# Side-chain replacements in a nanobody against a putative integrase

The target was a putative integrase from Pseudomonadota.

Target sequence: MTSLSEVNFKQNYQTHLKHLKLKGLQPKTVDAYSRAIRRFGEYFDHQLNDLSETQLLEYFSDLLETHSWSSVKLDLYGLKFFYIHVLHKLWLHLDLIKPPKPNACRTSSLLRKPSVCS

Starting nanobody, numbered sequentially along the chain: EVQLVESGGGVVQPGGSLRLSCAASGFTLRHYRMYWYRQAAGIERELIATITPGGITRYVDSVKGRFTISRDNSENTMYLQMNSLRAEDTGLYYCARGERFAPGGSEKPEDIPHWGQGTLVTVSS

A model of the two together, with the target as the first chain:
């Protein structure tokens, strides 16, 4: 099942890669921004026109359930880059709720003793 | 354990309707790309409809406008509403689970790891 959306996505993805090369970003950042667009496209079956703010919030909420905050932040920045430089669309500003820092040791019943992490 | 259980198949006259269900267990259905395939006698399984984690649907041309894929996330169940059924719609209908966030996933049946056992739909005068 090949669609016009899939063809347009491939063209836009190639444009994305060209813009990334022109920005002089670190290779790991280029890789992250490229993967971000492939993941995003797959999630919406490459039908990226007219996505709502609600759909974008759902996407990042789902991604946070299985990926680190750092990985999701890179996806967010990669998508922002894509919207601005490739789609030429208004980027919806989404604030991510940072996960709490891991507490490797639980506080004892006294709560004032220092916790030792393993 | 990932399990997919189809139901709702049966015998129906041409022009009739059926609604198939795919009850999922062992995973949260809305997080995965899900598929409906069908298999007529002597033919390979064919993809007929898909729904992505983002809720986007896609159909093969032969069922467009007649079939509707949907899901109920509170019931962890996917559906296929089949309207205006024809004799050529007769076959075994399977639900299948794809990938959650894997770019470039294959829709070939041999590349799909999780299948239901199928439910039979017979469209007969």
């Amino acid at each position: 099942m090949t669609s016009l959306s899939e063809v347009n996505f491939k063209q836009n993805y190639q444009t994305h890669l060209k813009h990334l090369k022109l920005k002089g970003l670190q290779p790991k950042t280029v890789d992250a921004y490229s993967r971000a667009i492939r993941r995003f496209g797959e999630y919406f079956d490459h039908q990226l026109n007219d996505l709502s703010e609600t759909q974008l919030l759902e996407y990042f909420s789902d991604l946070l359930e299985t990926h680190s905050w750092s990985s999701v932040k890179l996806d967010l920045y990669g998508l922002k880059f894509f919207y601005i430089h490739v789609l030429h669309k208004l980027w919806l500003h989404l604030d991510l709720i940072k996960p709490p820092k891991p507490n490797a040791c639980r506080t004892s019943s006294l709560l004032r003793k220092p916790s030792v992490c393993s | 354990e990932v399990q997919l259980v189809e139901s709702g198949g049966g015998v129906v006259q041409p022009g009739g309707s059926l609604r198939l269900s795919c009850a999922a267990s062992g995973f949260t259905l809305r997080h995965y790309r899900m598929y409906w395939y069908r298999q007529a006698a002597g033919i390979e399984r064919e993809l007929i409809a898909t729904i992505t984690p983002g809720g986007i649907t896609r159909y093969v041309d032969s069922v467009k406008g007649r079939f509707t894929i949907s899901r109920d996330n509170s019931e962890n169940t996917m559906y296929l509403q089949m309207n205006s059924l024809r004799a050529e719609d007769t076959g075994l209908y399977y639900c299948a689970r794809g990938e959650r966030f894997a770019p470039g996933g294959s829709e070939k049946p041999e590349d799909i790891p999780h299948w239901g056992q199928g439910t039979l739909v017979t469209v007969s005068s």

All structures and binding outcomes here were predicted, and none was backed by experiment.

## Isoleucine in place of Phe101

The bottom line on isoleucine in place of Phe101 was poorer predicted binding. From CDR3, the phenylalanine ring had rested against the target's helical residues Arg39, Tyr43, Asp62 and Leu63, along with His67. The variant had no reliable pose, perhaps because a smaller, branched side chain could not cover that surface. The starting design remained the template for further replacements.

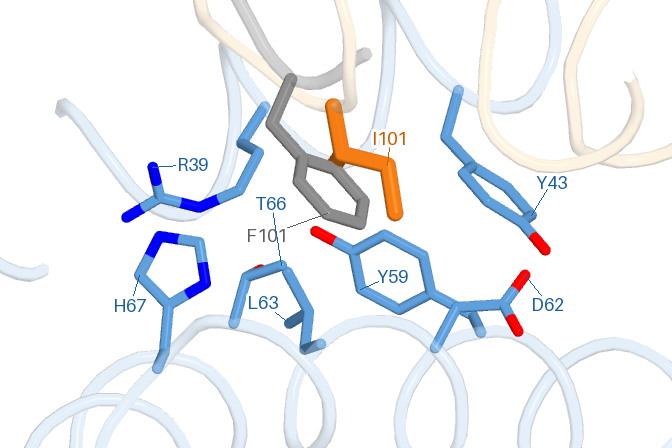
Isoleucine (orange) in place of Phe101 (gray), with target residues in blue, including Arg39, Tyr43, Leu63 and His67. In every panel, a dashed line is a polar contact in that particular model; the discussion ignores those that don't recur across predictions.

## Serine in place of Arg33

Against the target, the variant with serine in place of Arg33 was predicted to perform far worse than the template. This CDR1 arginine had formed salt bridges with target Glu42 and Asp45 and a hydrogen bond to the Glu42 backbone. Serine offered neither the charge nor the reach, which probably explained why no convincing complex emerged. Arg33 stayed.

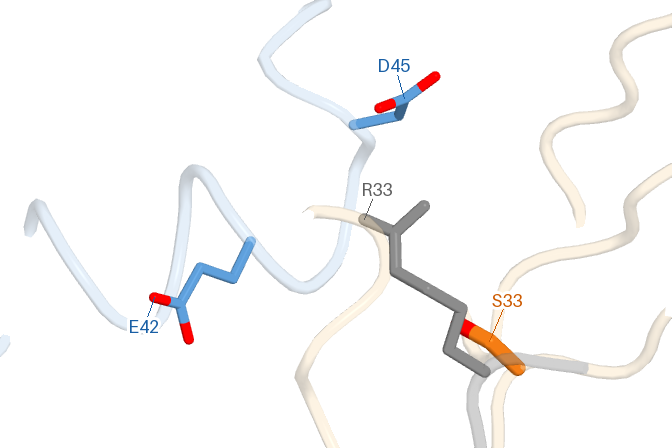
Serine in place of Arg33, beside target Glu42 and Asp45.

## Tyrosine in place of Gly104

With tyrosine in place of Gly104, the predicted affinity was about the same. The CDR3 glycine had only grazed target Glu42, whereas tyrosine lay against target Arg38 and hydrogen-bonded to it. Binder Pro103 also gained contact with target Arg35, but the backbone hydrogen bond between binder Gly54 and target Tyr43 disappeared. The gains and the loss may have cancelled, and the template was unchanged.

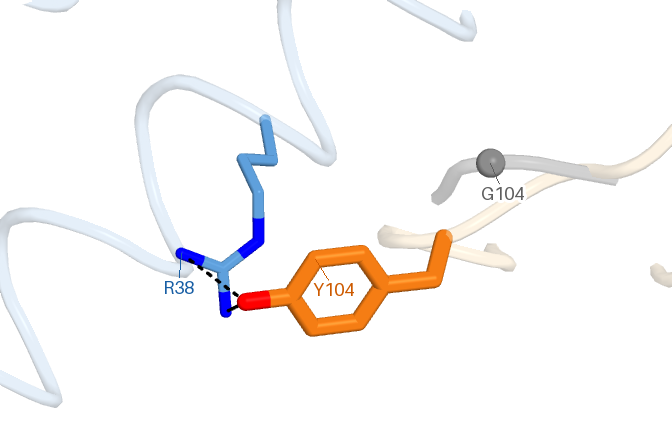
Tyrosine in place of Gly104, beside target Arg38.

## Valine in place of Phe101

Putting valine in place of Phe101 lowered this binder's predicted affinity. The ring's packing around target Tyr43 and Leu63 gave way to an uncertain pose. As with isoleucine, hydrophobic character alone seemed a poor substitute for a broad, flat ring. The template kept Phe101.

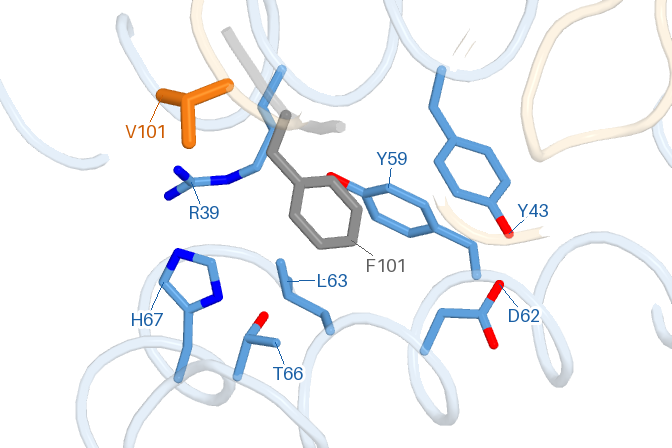
Valine in place of Phe101, laid onto the template's pose among target residues including Arg39, Tyr43 and Leu63.

## Tyrosine in place of Arg30

The net result of tyrosine in place of Arg30 was improved predicted binding. The CDR1 arginine had made salt bridges with target Glu58, Asp62 and Glu65, while tyrosine found no lasting contact. Elsewhere, binder Arg100 gained a salt bridge with target Asp62, binder Arg33 packed against target Asp45, and the backbone of binder Gly105 hydrogen-bonded to target Glu42. The binder lost its Gly54 backbone bond to target Tyr43 and its Ile56 contact with target Asp45.

Removing Arg30 may have left target Asp62 free to pair with binder Arg100, making the benefit indirect. This variant became the template.

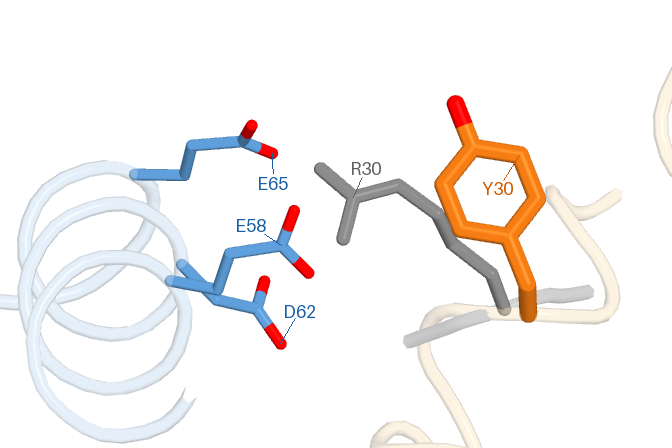
Tyrosine in place of Arg30, with target Glu58, Asp62 and Glu65.

## Lysine in place of Arg58

The variant with lysine in place of Arg58 performed far worse than the template in the predictions. In CDR2, arginine had packed against target Met1 and Asp45, hydrogen-bonding to the backbone of the former and forming a salt bridge with the latter. Lysine preserved the charge but yielded no dependable pose, suggesting that arginine's flat guanidinium group, with its spread of hydrogen-bond donors, mattered. Arg58 was retained.

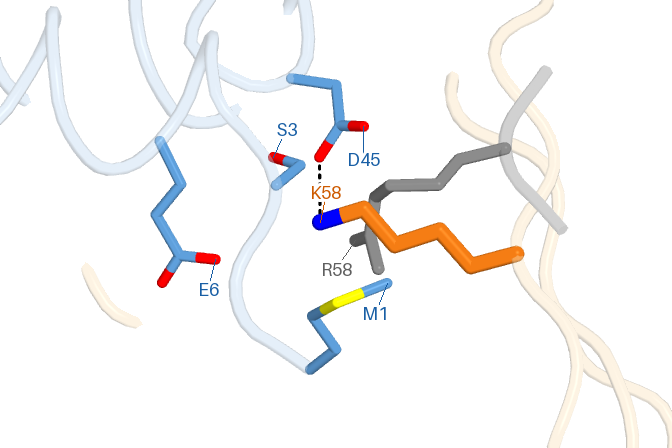
Lysine in place of Arg58, with target Met1, Ser3, Glu6 and Asp45.

## Phenylalanine in place of Pro53

After phenylalanine was put in place of Pro53, the computed affinity was far lower. The CDR2 proline had sat against target Tyr43, and the variant could not be placed with confidence. The much larger ring may not have fitted there, and it was not carried forward.

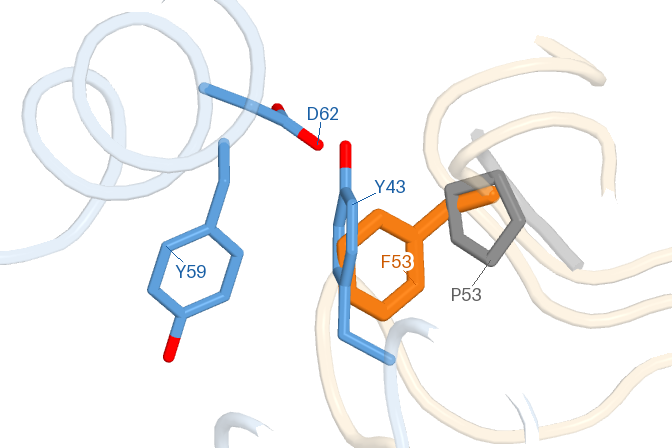
Phenylalanine in place of Pro53, laid onto the template's pose beside target Tyr43, Tyr59 and Asp62.

## Glycine in place of Pro53

Glycine in place of Pro53 sharply reduced the expected affinity. It removed the side chain that had met target Tyr43, and again no trustworthy pose resulted. Since both a larger and a smaller residue fared badly, proline probably supplied a compact fit together with a restrained backbone. It stayed in the template.

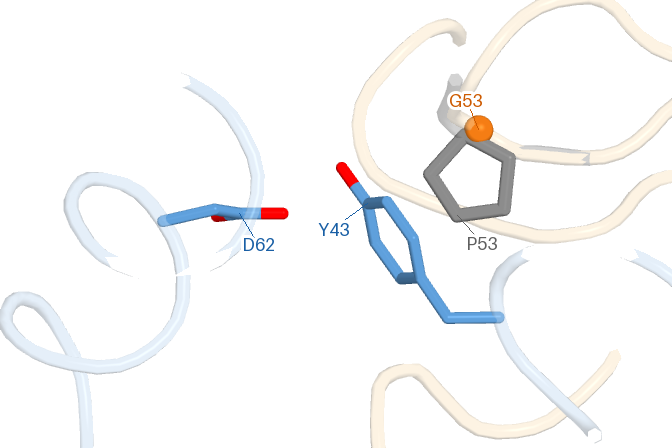
Glycine in place of Pro53, with target Tyr43 and Asp62.

## Glutamine in place of Pro103

The bottom line on glutamine in place of Pro103 was better modelled binding. This CDR3 proline had touched target Arg38 and Arg39, whereas glutamine lay against target Arg35 and Arg39. Binder Ala102 gained contact with target Glu42 as binder Gly105 lost its backbone bond to that residue. A flexible, uncharged polar side chain may have suited this arginine-rich stretch of helix, or the loop may have relaxed without proline. The variant became the template.

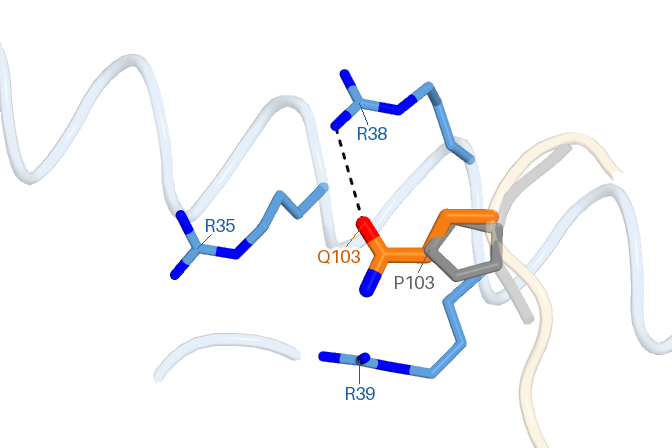
Glutamine in place of Pro103, beside target Arg35, Arg38 and Arg39.

## Arginine in place of Gly105

Against the target, the variant with arginine in place of Gly105 was predicted to do worse than the template. The CDR3 glycine had scarcely reached target Glu42. Arginine packed against that residue, hydrogen-bonded to it through its own backbone, and formed salt bridges with it and target Asp45. Binder Gln103 also gained a backbone bond to target Arg38.

However, the binder lost the Thr52 hydrogen bond to the backbone of target Tyr43, the Ala102 contact with target Glu42 and the Gln103 contact with target Arg39. The new charge pairs apparently did not repay this disturbance, and Gly105 stayed.

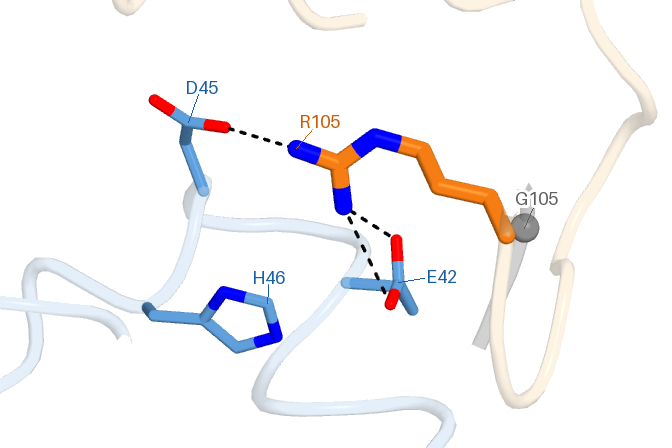
Arginine in place of Gly105, with target Glu42, Asp45 and His46.

## Asparagine in place of Ile56 and tyrosine in place of Gly104

With asparagine in place of Ile56 and tyrosine in place of Gly104, the predicted affinity was higher. In CDR2, isoleucine had leaned on target Phe44 and Gln47. Asparagine kept the Phe44 contact, added one with target Asp45 and hydrogen-bonded to Gln47, a plausible match of an amide to a polar loop. Tyrosine again exchanged glycine's faint contact with target Glu42 for packing and a hydrogen bond with target Arg38.

Backbone bonds returned from binder Gly54 to target Tyr43 and from binder Gly105 to target Glu42. The binder lost the His31 hydrogen bond to target Glu65, along with packing by Thr52 against target Tyr43 and by Arg58 against target Asp45. Tyr104 alone had made little difference on an earlier template, but neither replacement was isolated on this one, so the credit went to the pair. Both were carried forward.

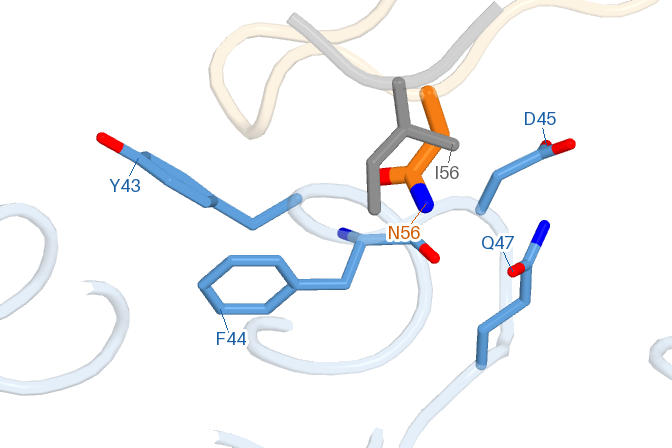
Asparagine in place of Ile56, with target Tyr43, Phe44, Asp45 and Gln47.

## Methionine in place of Gly54

Putting methionine in place of Gly54 greatly lowered the computed affinity. The CDR2 glycine had bonded backbone to backbone with target Tyr43, while methionine rested on target Phe44 instead. Binder Thr52 lost its own bond to the Tyr43 backbone, binder Asn56 left target Phe44, and binder Arg100 left target Thr66. The added bulk probably kept the loop from approaching closely. The template kept Gly54.

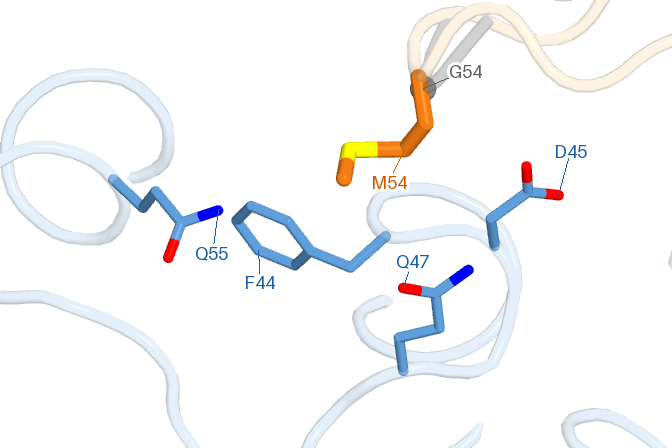
Methionine in place of Gly54, with the template laid onto the variant's pose beside target Phe44, Asp45, Gln47 and Gln55.

## Tyrosine in place of Phe101

The upshot of tyrosine in place of Phe101 was far poorer predicted binding. Phenylalanine had nestled among target Arg39, Tyr43, Tyr59, Asp62, Leu63 and His67, and adding just a hydroxyl left no credible pose. The site may have lacked the room or a hydrogen-bond partner for that group. Phe101 was retained.

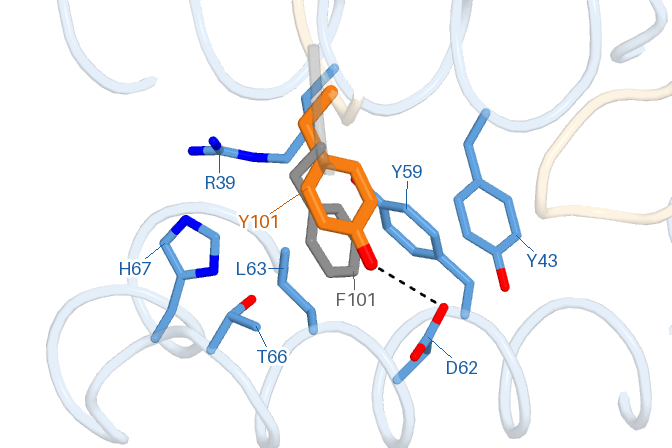
Tyrosine in place of Phe101, among target residues including Tyr43, Tyr59, Leu63 and His67.

## Lysine in place of Arg58 and proline in place of Gln103

The variant with lysine in place of Arg58 and proline in place of Gln103 was predicted to perform far worse than the template. Arg58 had formed a salt bridge with target Asp45, while Gln103 had touched target Arg35 and hydrogen-bonded to target Arg38. No reliable complex was obtained. Earlier single comparisons had disfavored both lysine and proline at these positions, but their shares here could not be separated. Neither was kept.

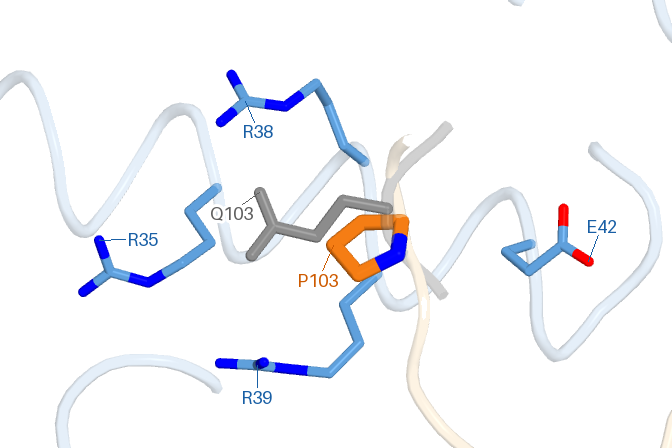
Proline in place of Gln103, with target Arg35, Arg38, Arg39 and Glu42.

## Arginine in place of Gly105, next to Tyr104

After arginine was put in place of Gly105 on the template carrying Asn56 and Tyr104, the expected affinity was lower. Glycine's backbone hydrogen bond to target Glu42 gave way to packing against that residue and salt bridges with it and target Glu6. No losses appeared elsewhere, so the contacts did not readily explain the decline. The template was unchanged.

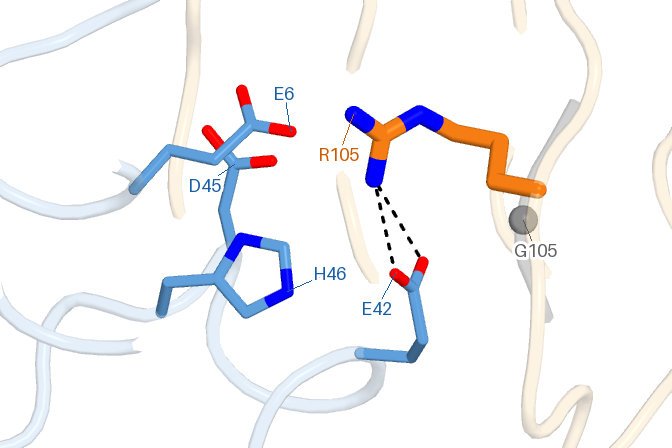
Arginine in place of Gly105, with target Glu6, Glu42, Asp45 and His46.

## The final design and what the predictions favored

The best design carried Tyr30, Asn56, Gln103 and Tyr104. Its predicted binding was far better than the starting design's, and its interface was modelled with confidence.

Final sequence: EVQLVESGGGVVQPGGSLRLSCAASGFTLYHYRMYWYRQAAGIERELIATITPGGNTRYVDSVKGRFTISRDNSENTMYLQMNSLRAEDTGLYYCARGERFAQYGSEKPEDIPHWGQGTLVTVSS

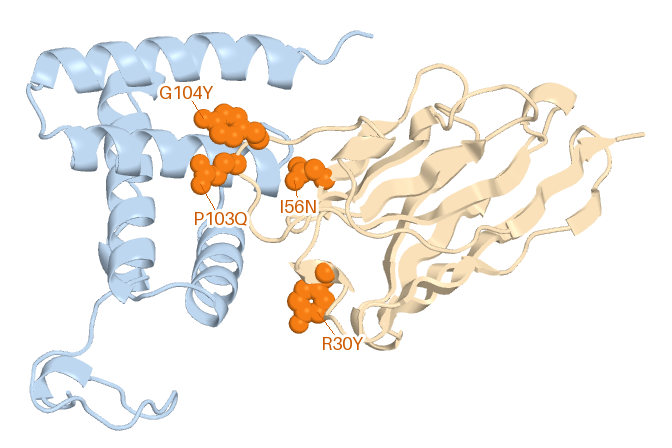
The final complex, with the target in pale blue, the binder in pale orange and the side chains that differ from the start as orange spheres.

The predictions favored a binder that set Phe101 against the target's helices around Tyr43 and Leu63, and that met target Glu42 and Asp45 with arginines at positions 33 and 58. Binder Arg100 paired with target Asp62 and Glu65, although it was never varied. In CDR2, compact Pro53 and Gly54 were preferred beside target Tyr43. Uncharged polar residues did well nearby: Gln103 by target Arg35 and Arg38 and, as a pair, Asn56 by target Gln47 and Tyr104 by target Arg38.

The binder replacements to avoid, by these predictions, were isoleucine, valine or tyrosine at 101, serine at 33, lysine at 58, phenylalanine or glycine at 53, and methionine at 54. Extra salt bridges were no guarantee of better predicted binding, since tyrosine at 30 and glycine at 105 both outranked arginines that formed them.